Researcher: The target is a protein-tyrosine-phosphatase from Nocardiaceae: MTPIPLTSVPNLRDVGGIRTQDGAKVRSGVYYRSTDLSRLVDSDMAMLANLGIRTVYDLRTASEREAAPDVLPEGAHAVALDVLADKGIRSVPAKLLQVMTDPTIAERELGGGRAIEYFEGSYRDFVLMPSAVSSYRELFEGLASTGDTPVLVHCTTGKDRTGWATAALLLLLGVSEEDVFHDYLLTNELLLPALSGVFEAFVEAGGDRELLEPVLGVRRQYLEVSLAAVRERHGTIENYFSDGLGLDSRVQALLRERMIAD

The starting nanobody, numbered sequentially along its chain, is: QVQLVESGGGMVQPGGSLRLSCAASGFRFRFNDMSWVRRAPGKGPEWVSYISSDGDEKIYADSVKGRFTISRDNAKNTLYLQMNSLKPEDTALYYCARVHPGLAPFDLYWGQGTQVTVSS

Here is the predicted structure of the unmutated complex.
Amino acid sequence: MTPIPLTSVPNLRDVGGIRTQDGAKVRSGVYYRSTDLSRLVDSDMAMLANLGIRTVYDLRTASEREAAPDVLPEGAHAVALDVLADKGIRSVPAKLLQVMTDPTIAERELGGGRAIEYFEGSYRDFVLMPSAVSSYRELFEGLASTGDTPVLVHCTTGKDRTGWATAALLLLLGVSEEDVFHDYLLTNELLLPALSGVFEAFVEAGGDRELLEPVLGVRRQYLEVSLAAVRERHGTIENYFSDGLGLDSRVQALLRERMIAD
Amino acid sequence: QVQLVESGGGMVQPGGSLRLSCAASGFRFRFNDMSWVRRAPGKGPEWVSYISSDGDEKIYADSVKGRFTISRDNAKNTLYLQMNSLKPEDTALYYCARVHPGLAPFDLYWGQGTQVTVSS
Repeated sequence: MTPIPLTSVPNLRDVGGIRTQDGAKVRSGVYYRSTDLSRLVDSDMAMLANLGIRTVYDLRTASEREAAPDVLPEGAHAVALDVLADKGIRSVPAKLLQVMTDPTIAERELGGGRAIEYFEGSYRDFVLMPSAVSSYRELFEGLASTGDTPVLVHCTTGKDRTGWATAALLLLLGVSEEDVFHDYLLTNELLLPALSGVFEAFVEAGGDRELLEPVLGVRRQYLEVSLAAVRERHGTIENYFSDGLGLDSRVQALLRERMIAD
Repeated sequence: QVQLVESGGGMVQPGGSLRLSCAASGFRFRFNDMSWVRRAPGKGPEWVSYISSDGDEKIYADSVKGRFTISRDNAKNTLYLQMNSLKPEDTALYYCARVHPGLAPFDLYWGQGTQVTVSS
């Protein structure tokens, strides 16, 4: 995979170049992942436009999109796939700024493993919740069927909803679990520096940095919950795609044809 | 680009009142929840108050409850903080902040703030 350092689009990378277990490679220039594009500035726009992105799959909720609309590169169109629609709520705590500036409230809301449990529940939902199932089905069906590539897949920070989408695809393509986790955890290197001001403000207010890390970054244990849900419900990643998402062996073969290079 | 410009600060005696304003541009103000945050000398940021995008939900820190009132005018893209019965411990630099529903922490600190000084 190839990080693309754009200040106004953190966590941006091409996932191509990762080796499959049979010695092939994931194709470069087809599938990108990032934060949302709501902060994209003109000085970064030229670089992003040069990627030639045709489709932007926006995995955010309606309220996230309304509050912070994407700025799309020329030639791209957006497809909204609200993974969290069935939660139905402004599920990001309405008091997030309050939590991040008040260590007492933060300890009450996030401490004692509560933040970790919340994200573990979310990663289970990515596999089992009907709106997540229909959103990921549409994402992979679009990737398989149209050739309307390159694509960019994102949520707000590109860490969780996007992280599962990418992990599931890479597993289907025959990438080893070790390399899938490597890509997943790269978010901590590519996103967290852009959030340094948040950590500094929290510590300055008397908070413990480690209380925020489970919220702002990613952890191996989160992705393990999604993988466990796949094993328990469907057995294999191939069965997750066929039985869970309704994407049969023909669609899976098209995904491999588009995403694997010889 | 996002801009938040705070104004209305000044010096007042204990028990006095001030009204702060925050002029917003470069984003969809009416779709965003907003907050006031303050920083006292030598201290870290302290959350003061929150208001939902439609103005229907308002929340206050215990230290200001009953004395401060947050409001907004979505037609003018402006956030307000009415501060009554001011105390010396309210002395701080006051900032407005956008509360992004998608966990967008990049917006924690906006503008230069407006200074409020409460002293006899």

Modeller: All structures and binding effects here are computed rather than measured, and may be mistaken.

Researcher: What does L103V, in the binder's CDR3 loop, do?

Modeller: It is predicted to be neutral. Leu103 rests against target Leu96, while the shorter valine only grazes target Ala67 and Thr156. New contacts elsewhere, including binder Leu108 with target Met100, may compensate. The starting sequence remains the working design.

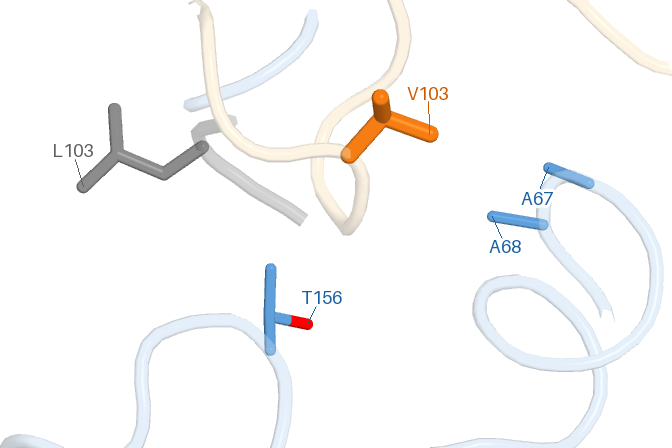
L103V near target Ala67 and Thr156, with the old binder laid onto the new pose, the old side chain gray, the new one orange and target residues blue. Dashes in these pictures mark polar contacts in a single prediction; a bond that most other predictions lack is treated as absent in the text.

Researcher: What about D56S in CDR2, with H100G, A104S and F106L in CDR3?

Modeller: This variant is predicted to boost binding and becomes the working design. Binder Phe106 meets target Arg39 and Leu195; leucine keeps both and adds Pro10, Thr35, Leu191 and Ala194. A branched, flexible side chain may fit this largely nonpolar pocket better than a flat ring. Binder positions 100 and 104 touch the target only lightly before and after, and 56 has no lasting contact, though this variant alone cannot apportion credit.

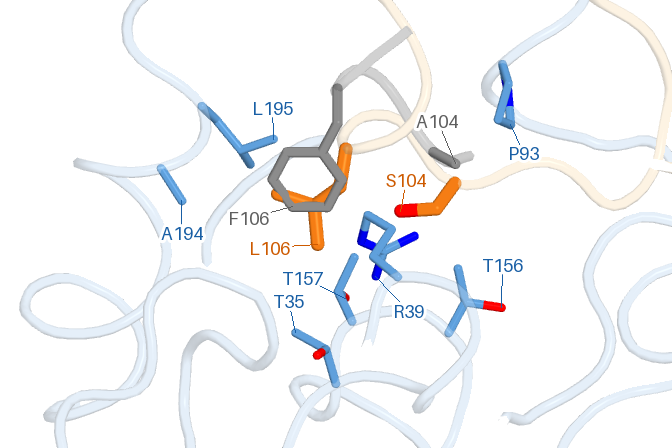
F106L and A104S among target Thr35, Arg39, Thr157, Ala194 and Leu195.

Researcher: And F31Y in CDR1 with P105D in CDR3?

Modeller: The pair is computed to be strongly unfavorable. In the working design, Phe31 lies against target Glu66, and Pro105 against target Thr157, Leu195 and Leu216. The variant cannot be placed reliably, so its contacts are unknown. Putting a charge beside those leucines is a plausible cost.

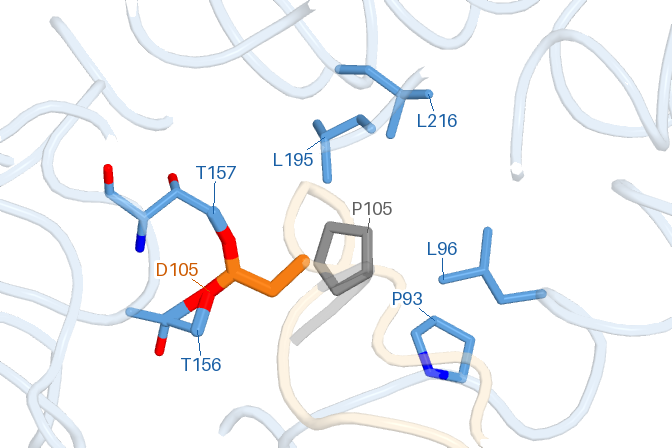
P105D with target Thr157, Leu195 and Leu216.

Researcher: Suppose F31Y comes with the CDR3 swaps G100S, L103R and L108F.

Modeller: That is expected to be a weaker binder. Leu103 only brushes target Pro93, whereas arginine reaches target Ala67 and Ala68 and hydrogen-bonds to the Ala67 backbone. It also approaches target Arg39, so repulsion may outweigh the gain. Binder Tyr31 adds contact with Ala67, Ser100 loses glycine's faint contacts, and Phe108 keeps leucine's partners.

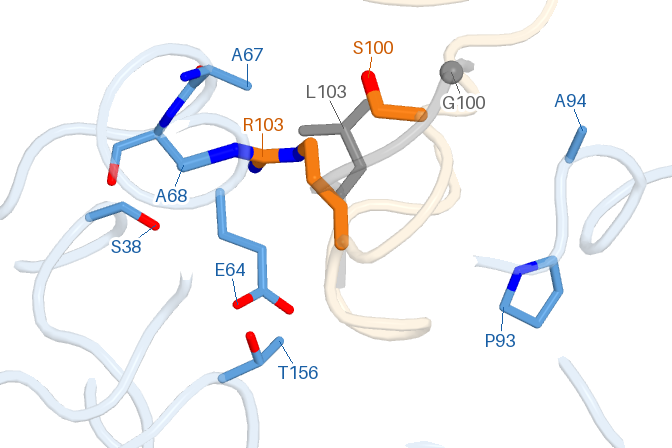
L103R and G100S near target Ala67, Ala68, Pro93 and Ala94.

Researcher: What if L106F alone restores the binder's original ring?

Modeller: It is predicted to diminish binding. Phenylalanine retains target Pro10, Arg39 and Leu195 but loses Thr35, Leu191 and Ala194, and binder Leu108 loses target Met100. This isolates position 106 and supports the idea that leucine fits the pocket better.

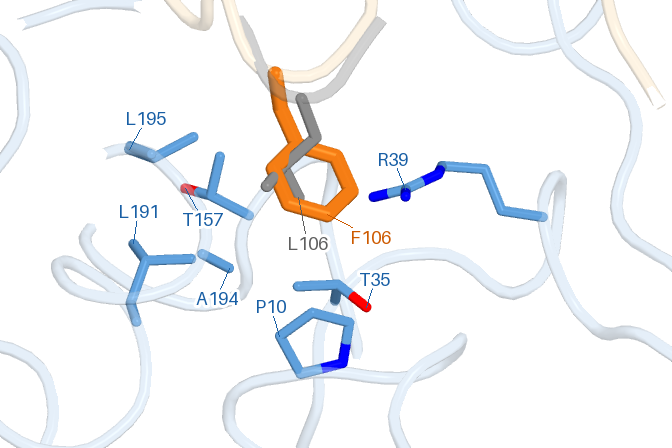
L106F among target Pro10, Thr35, Arg39, Leu191, Ala194 and Leu195.

Researcher: How does the binder fare with P105T?

Modeller: It is less likely to bind, by the model. Proline's contacts with target Thr157, Leu195 and Leu216 disappear, threonine finds no stable partner, and the nanobody shifts on the target. The proline ring may both supply nonpolar surface and hold CDR3 in shape.

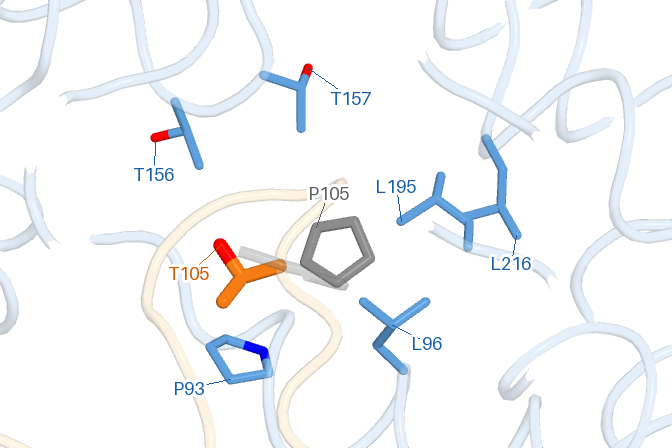
P105T with target Thr157, Leu195 and Leu216.

Researcher: What does R28P do in CDR1?

Modeller: This swap is predicted to be beneficial and joins the working design. Arg28 sits against target Pro69; proline keeps that contact and adds target Ala67. A compact ring may suit these small nonpolar residues, although the contact change is too modest to explain much.

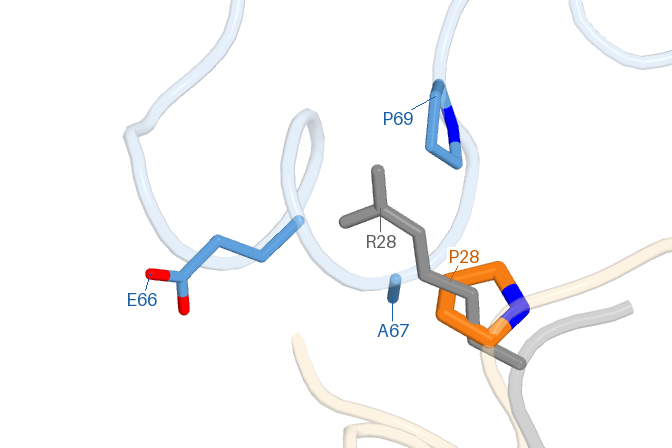
R28P beside target Glu66, Ala67 and Pro69.

Researcher: Take D33I in CDR1, with R98K, L106I and L108F in CDR3.

Modeller: Together they are predicted to diminish binding sharply. Beforehand, binder Asp33 skims target Pro93, Arg98 hydrogen-bonds to the backbone of target Ala67, Leu106 fills its pocket and Leu108 meets target Val198. Afterward, no dependable arrangement emerges. Lysine might lose the hydrogen bond, or isoleucine's branching near the backbone might fit poorly, but neither is isolated.

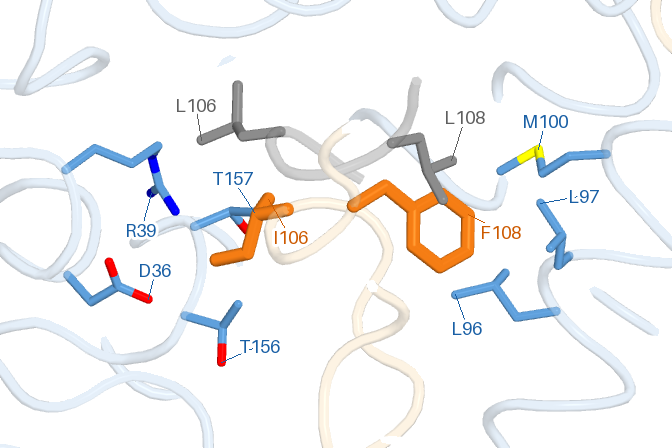
L106I and L108F, with the variant laid onto the earlier design's pose, near target Arg39, Leu96, Leu97 and Met100.

Researcher: What about G100H, P101S, G102N and L106F, all in CDR3?

Modeller: The combination is computed to be unfavorable. Binder positions 100 to 102 start with only glancing contacts. His100 now leans on target Ala67, Ser101 has no consistent partner, and Asn102 grazes target Leu96. Phe106 trades target Ala194 for Thr157 and gains a backbone hydrogen bond to target Arg39. These contacts do not explain the decline, though it agrees with L106F alone.

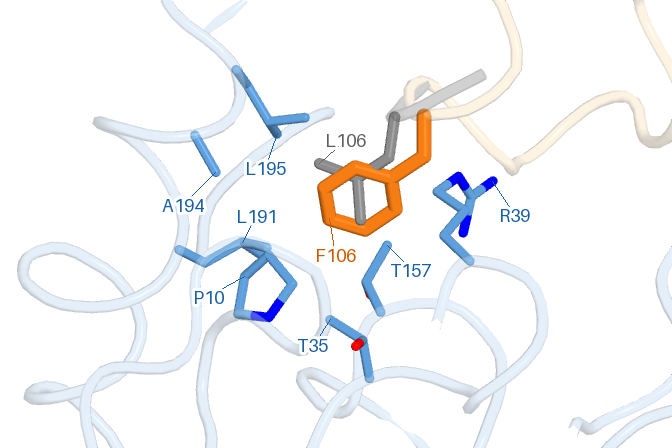
L106F with target Pro10, Thr35, Arg39, Thr157 and Leu195.

Researcher: And N32Y in CDR1, with P101M, P105L and L106E in CDR3?

Modeller: This variant is expected to be a far weaker binder, and it has no trustworthy placement. It replaces binder Asn32, which hydrogen-bonds to the backbone of target Ala67, along with the lightly engaged Pro101 and the well-seated Pro105 and Leu106. Burying glutamate in leucine's pocket would probably be costly even with target Arg39 nearby, but any of the swaps could contribute.

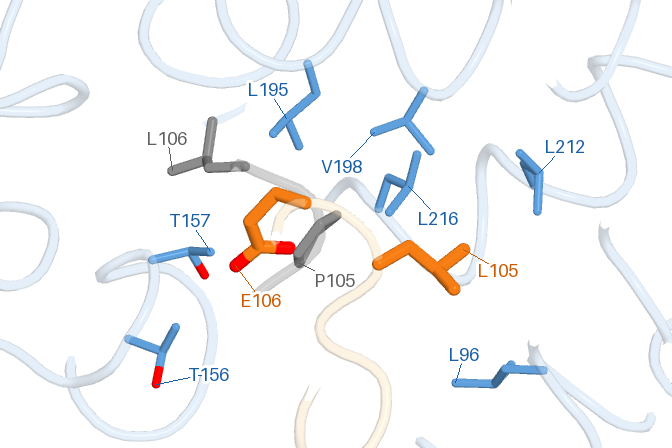
L106E and P105L with target Thr157, Leu195, Val198 and Leu216.

Researcher: What happens to the binder with P105G alone?

Modeller: The swap is predicted to be deleterious. Glycine gives up proline's seat on target Thr157, Leu195 and Leu216 and merely brushes Leu96 and Val198. Binder Leu106 and Tyr109 gain interactions with target Arg39, apparently too little to compensate. As with threonine, lost packing and a looser loop are both plausible causes.

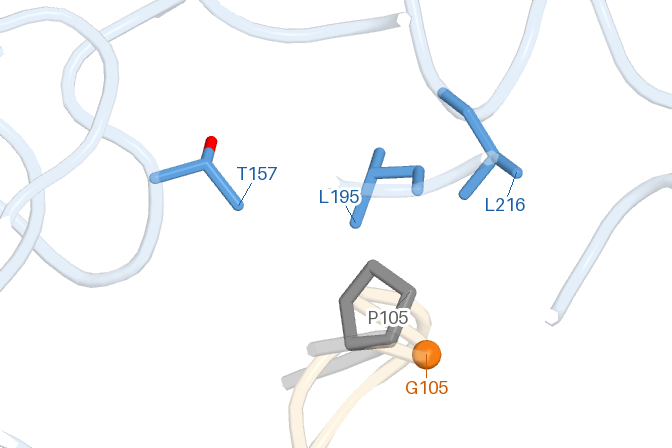
P105G beside target Thr157, Leu195 and Leu216.

Researcher: How about G102R and S104F in CDR3?

Modeller: By the model, that variant is less likely to bind. Both small residues have only fleeting contacts. Phe104 reaches target Phe119, Val215 and Leu216, while Arg102 meets target Glu64 but sits near the like charge of target Arg161. Meanwhile, binder Val37, Pro105 and Leu106 lose target Leu97, Leu195 and Arg39, respectively. Repulsion or disturbed packing may outweigh the added surface.

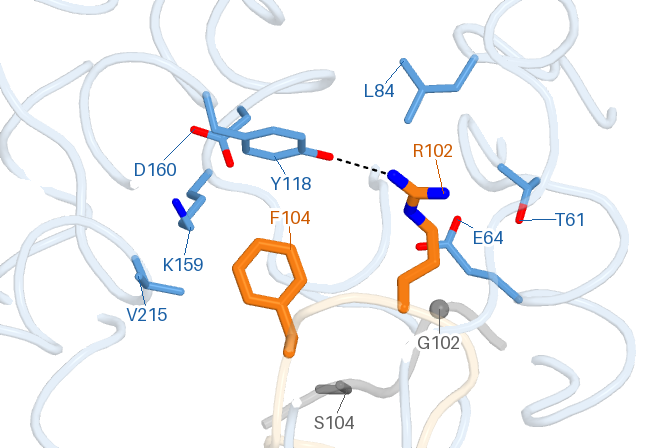
G102R and S104F near target Glu64, Lys159, Asp160 and Val215.

Researcher: And G102Y with L106Q, in the same loop?

Modeller: They are predicted to be highly deleterious. Of leucine's pocket partners, glutamine keeps only target Arg39, and Tyr102, like glycine, hardly engages the target, just skimming its Thr156. The nanobody shifts, and its Pro105 loses target Leu216. A polar amide probably suits the pocket poorly, though tyrosine may share the blame.

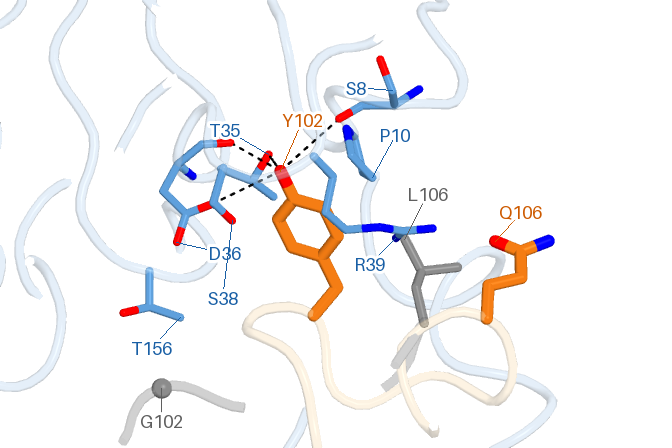
L106Q and G102Y, with the old binder laid onto the new pose, near target Pro10, Thr35, Arg39 and Thr156.

Researcher: What about G102N with L108W, also in CDR3?

Modeller: This pair is computed to be favorable, and both swaps enter the working design. Leu108 by now contacts only target Val198, whereas tryptophan spans Leu96, Met100 and Val198, a hydrophobic patch that plausibly suits its broad ring. Asn102 settles against target Ser63 and Glu64, a polar surface glycine scarcely reaches. Binder Asp107 also gains packing with target Arg39, though Pro28 loses target Ala67 and Pro105 loses target Leu195. Neither swap can be credited alone.

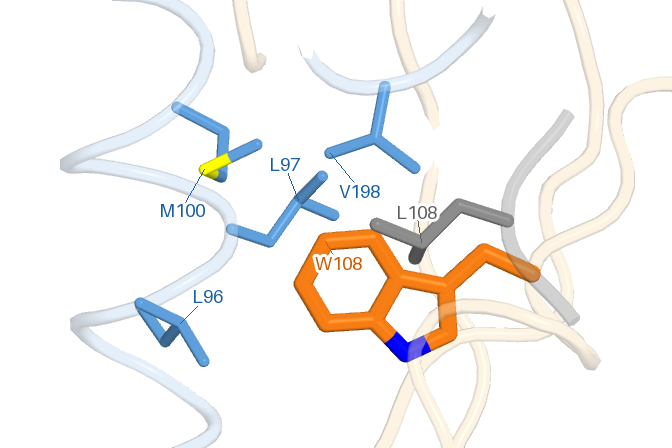
L108W among target Leu96, Leu97, Met100 and Val198.

Researcher: What do P28R in CDR1 and V99A in CDR3 do?

Modeller: Predicted binding is about unchanged, so the working design stays. Arg28 keeps proline's contact with target Pro69 and adds a hydrogen bond to the backbone of target Glu66. Ala99, like valine, rests on target Leu97, and binder Ile59 picks up target Ala94. Proline's earlier advantage may depend on context, or the swaps may offset each other.

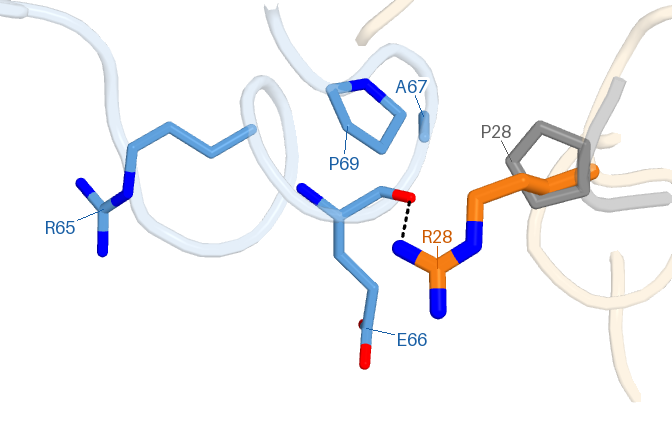
P28R beside target Arg65, Glu66, Ala67 and Pro69.

Researcher: Which design comes out best overall?

Modeller: The one carrying R28P, D56S, H100G, G102N, A104S, F106L and L108W. It is expected to be a much stronger binder than the start, with moderate confidence in its modelled interface. Its sequence is: QVQLVESGGGMVQPGGSLRLSCAASGFPFRFNDMSWVRRAPGKGPEWVSYISSDGSEKIYADSVKGRFTISRDNAKNTLYLQMNSLKPEDTALYYCARVGPNLSPLDWYWGQGTQVTVSS

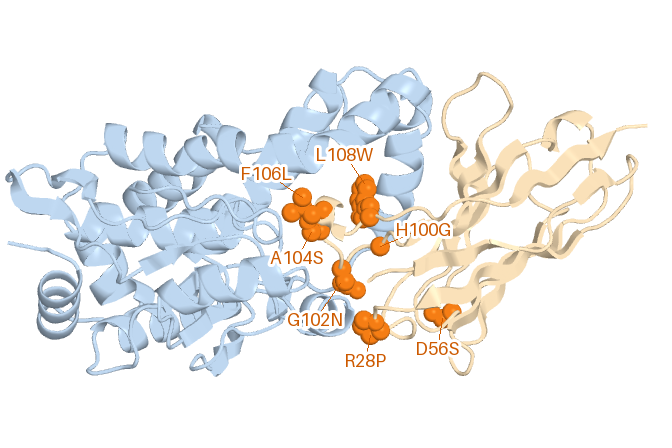
The whole final complex, with the target pale blue, the binder pale orange and side chains that differ from the start as orange spheres.

Researcher: So what does this target want from a binder?

Modeller: The predictions favor a CDR3 with well-fitted nonpolar side chains. The clearest cases are Leu106, in the pocket around target Pro10, Leu191 and Leu195, and Pro105, against target Leu216. Trp108 on the hydrophobic helical surface and Asn102 beside target Ser63 and Glu64 are favored as a pair. In CDR1, proline suits position 28 near target Pro69, though the preference is less firm.

Other modelled contacts support these, without being tested singly. Binder Asp107 forms a salt bridge with target Arg39, the binder's own framework Arg39 forms one with target Glu204, and binder Asn32 hydrogen-bonds to the backbone of target Ala67. Binder Val37, Trp47, Val99 and Trp110 gather around target Leu97.

The predictions disfavor replacing binder Pro105 or putting phenylalanine at 106. Less directly, the combined swaps argue against polar or charged residues at 106, bulky ones at 102, and arginines close to target Arg39 or Arg161.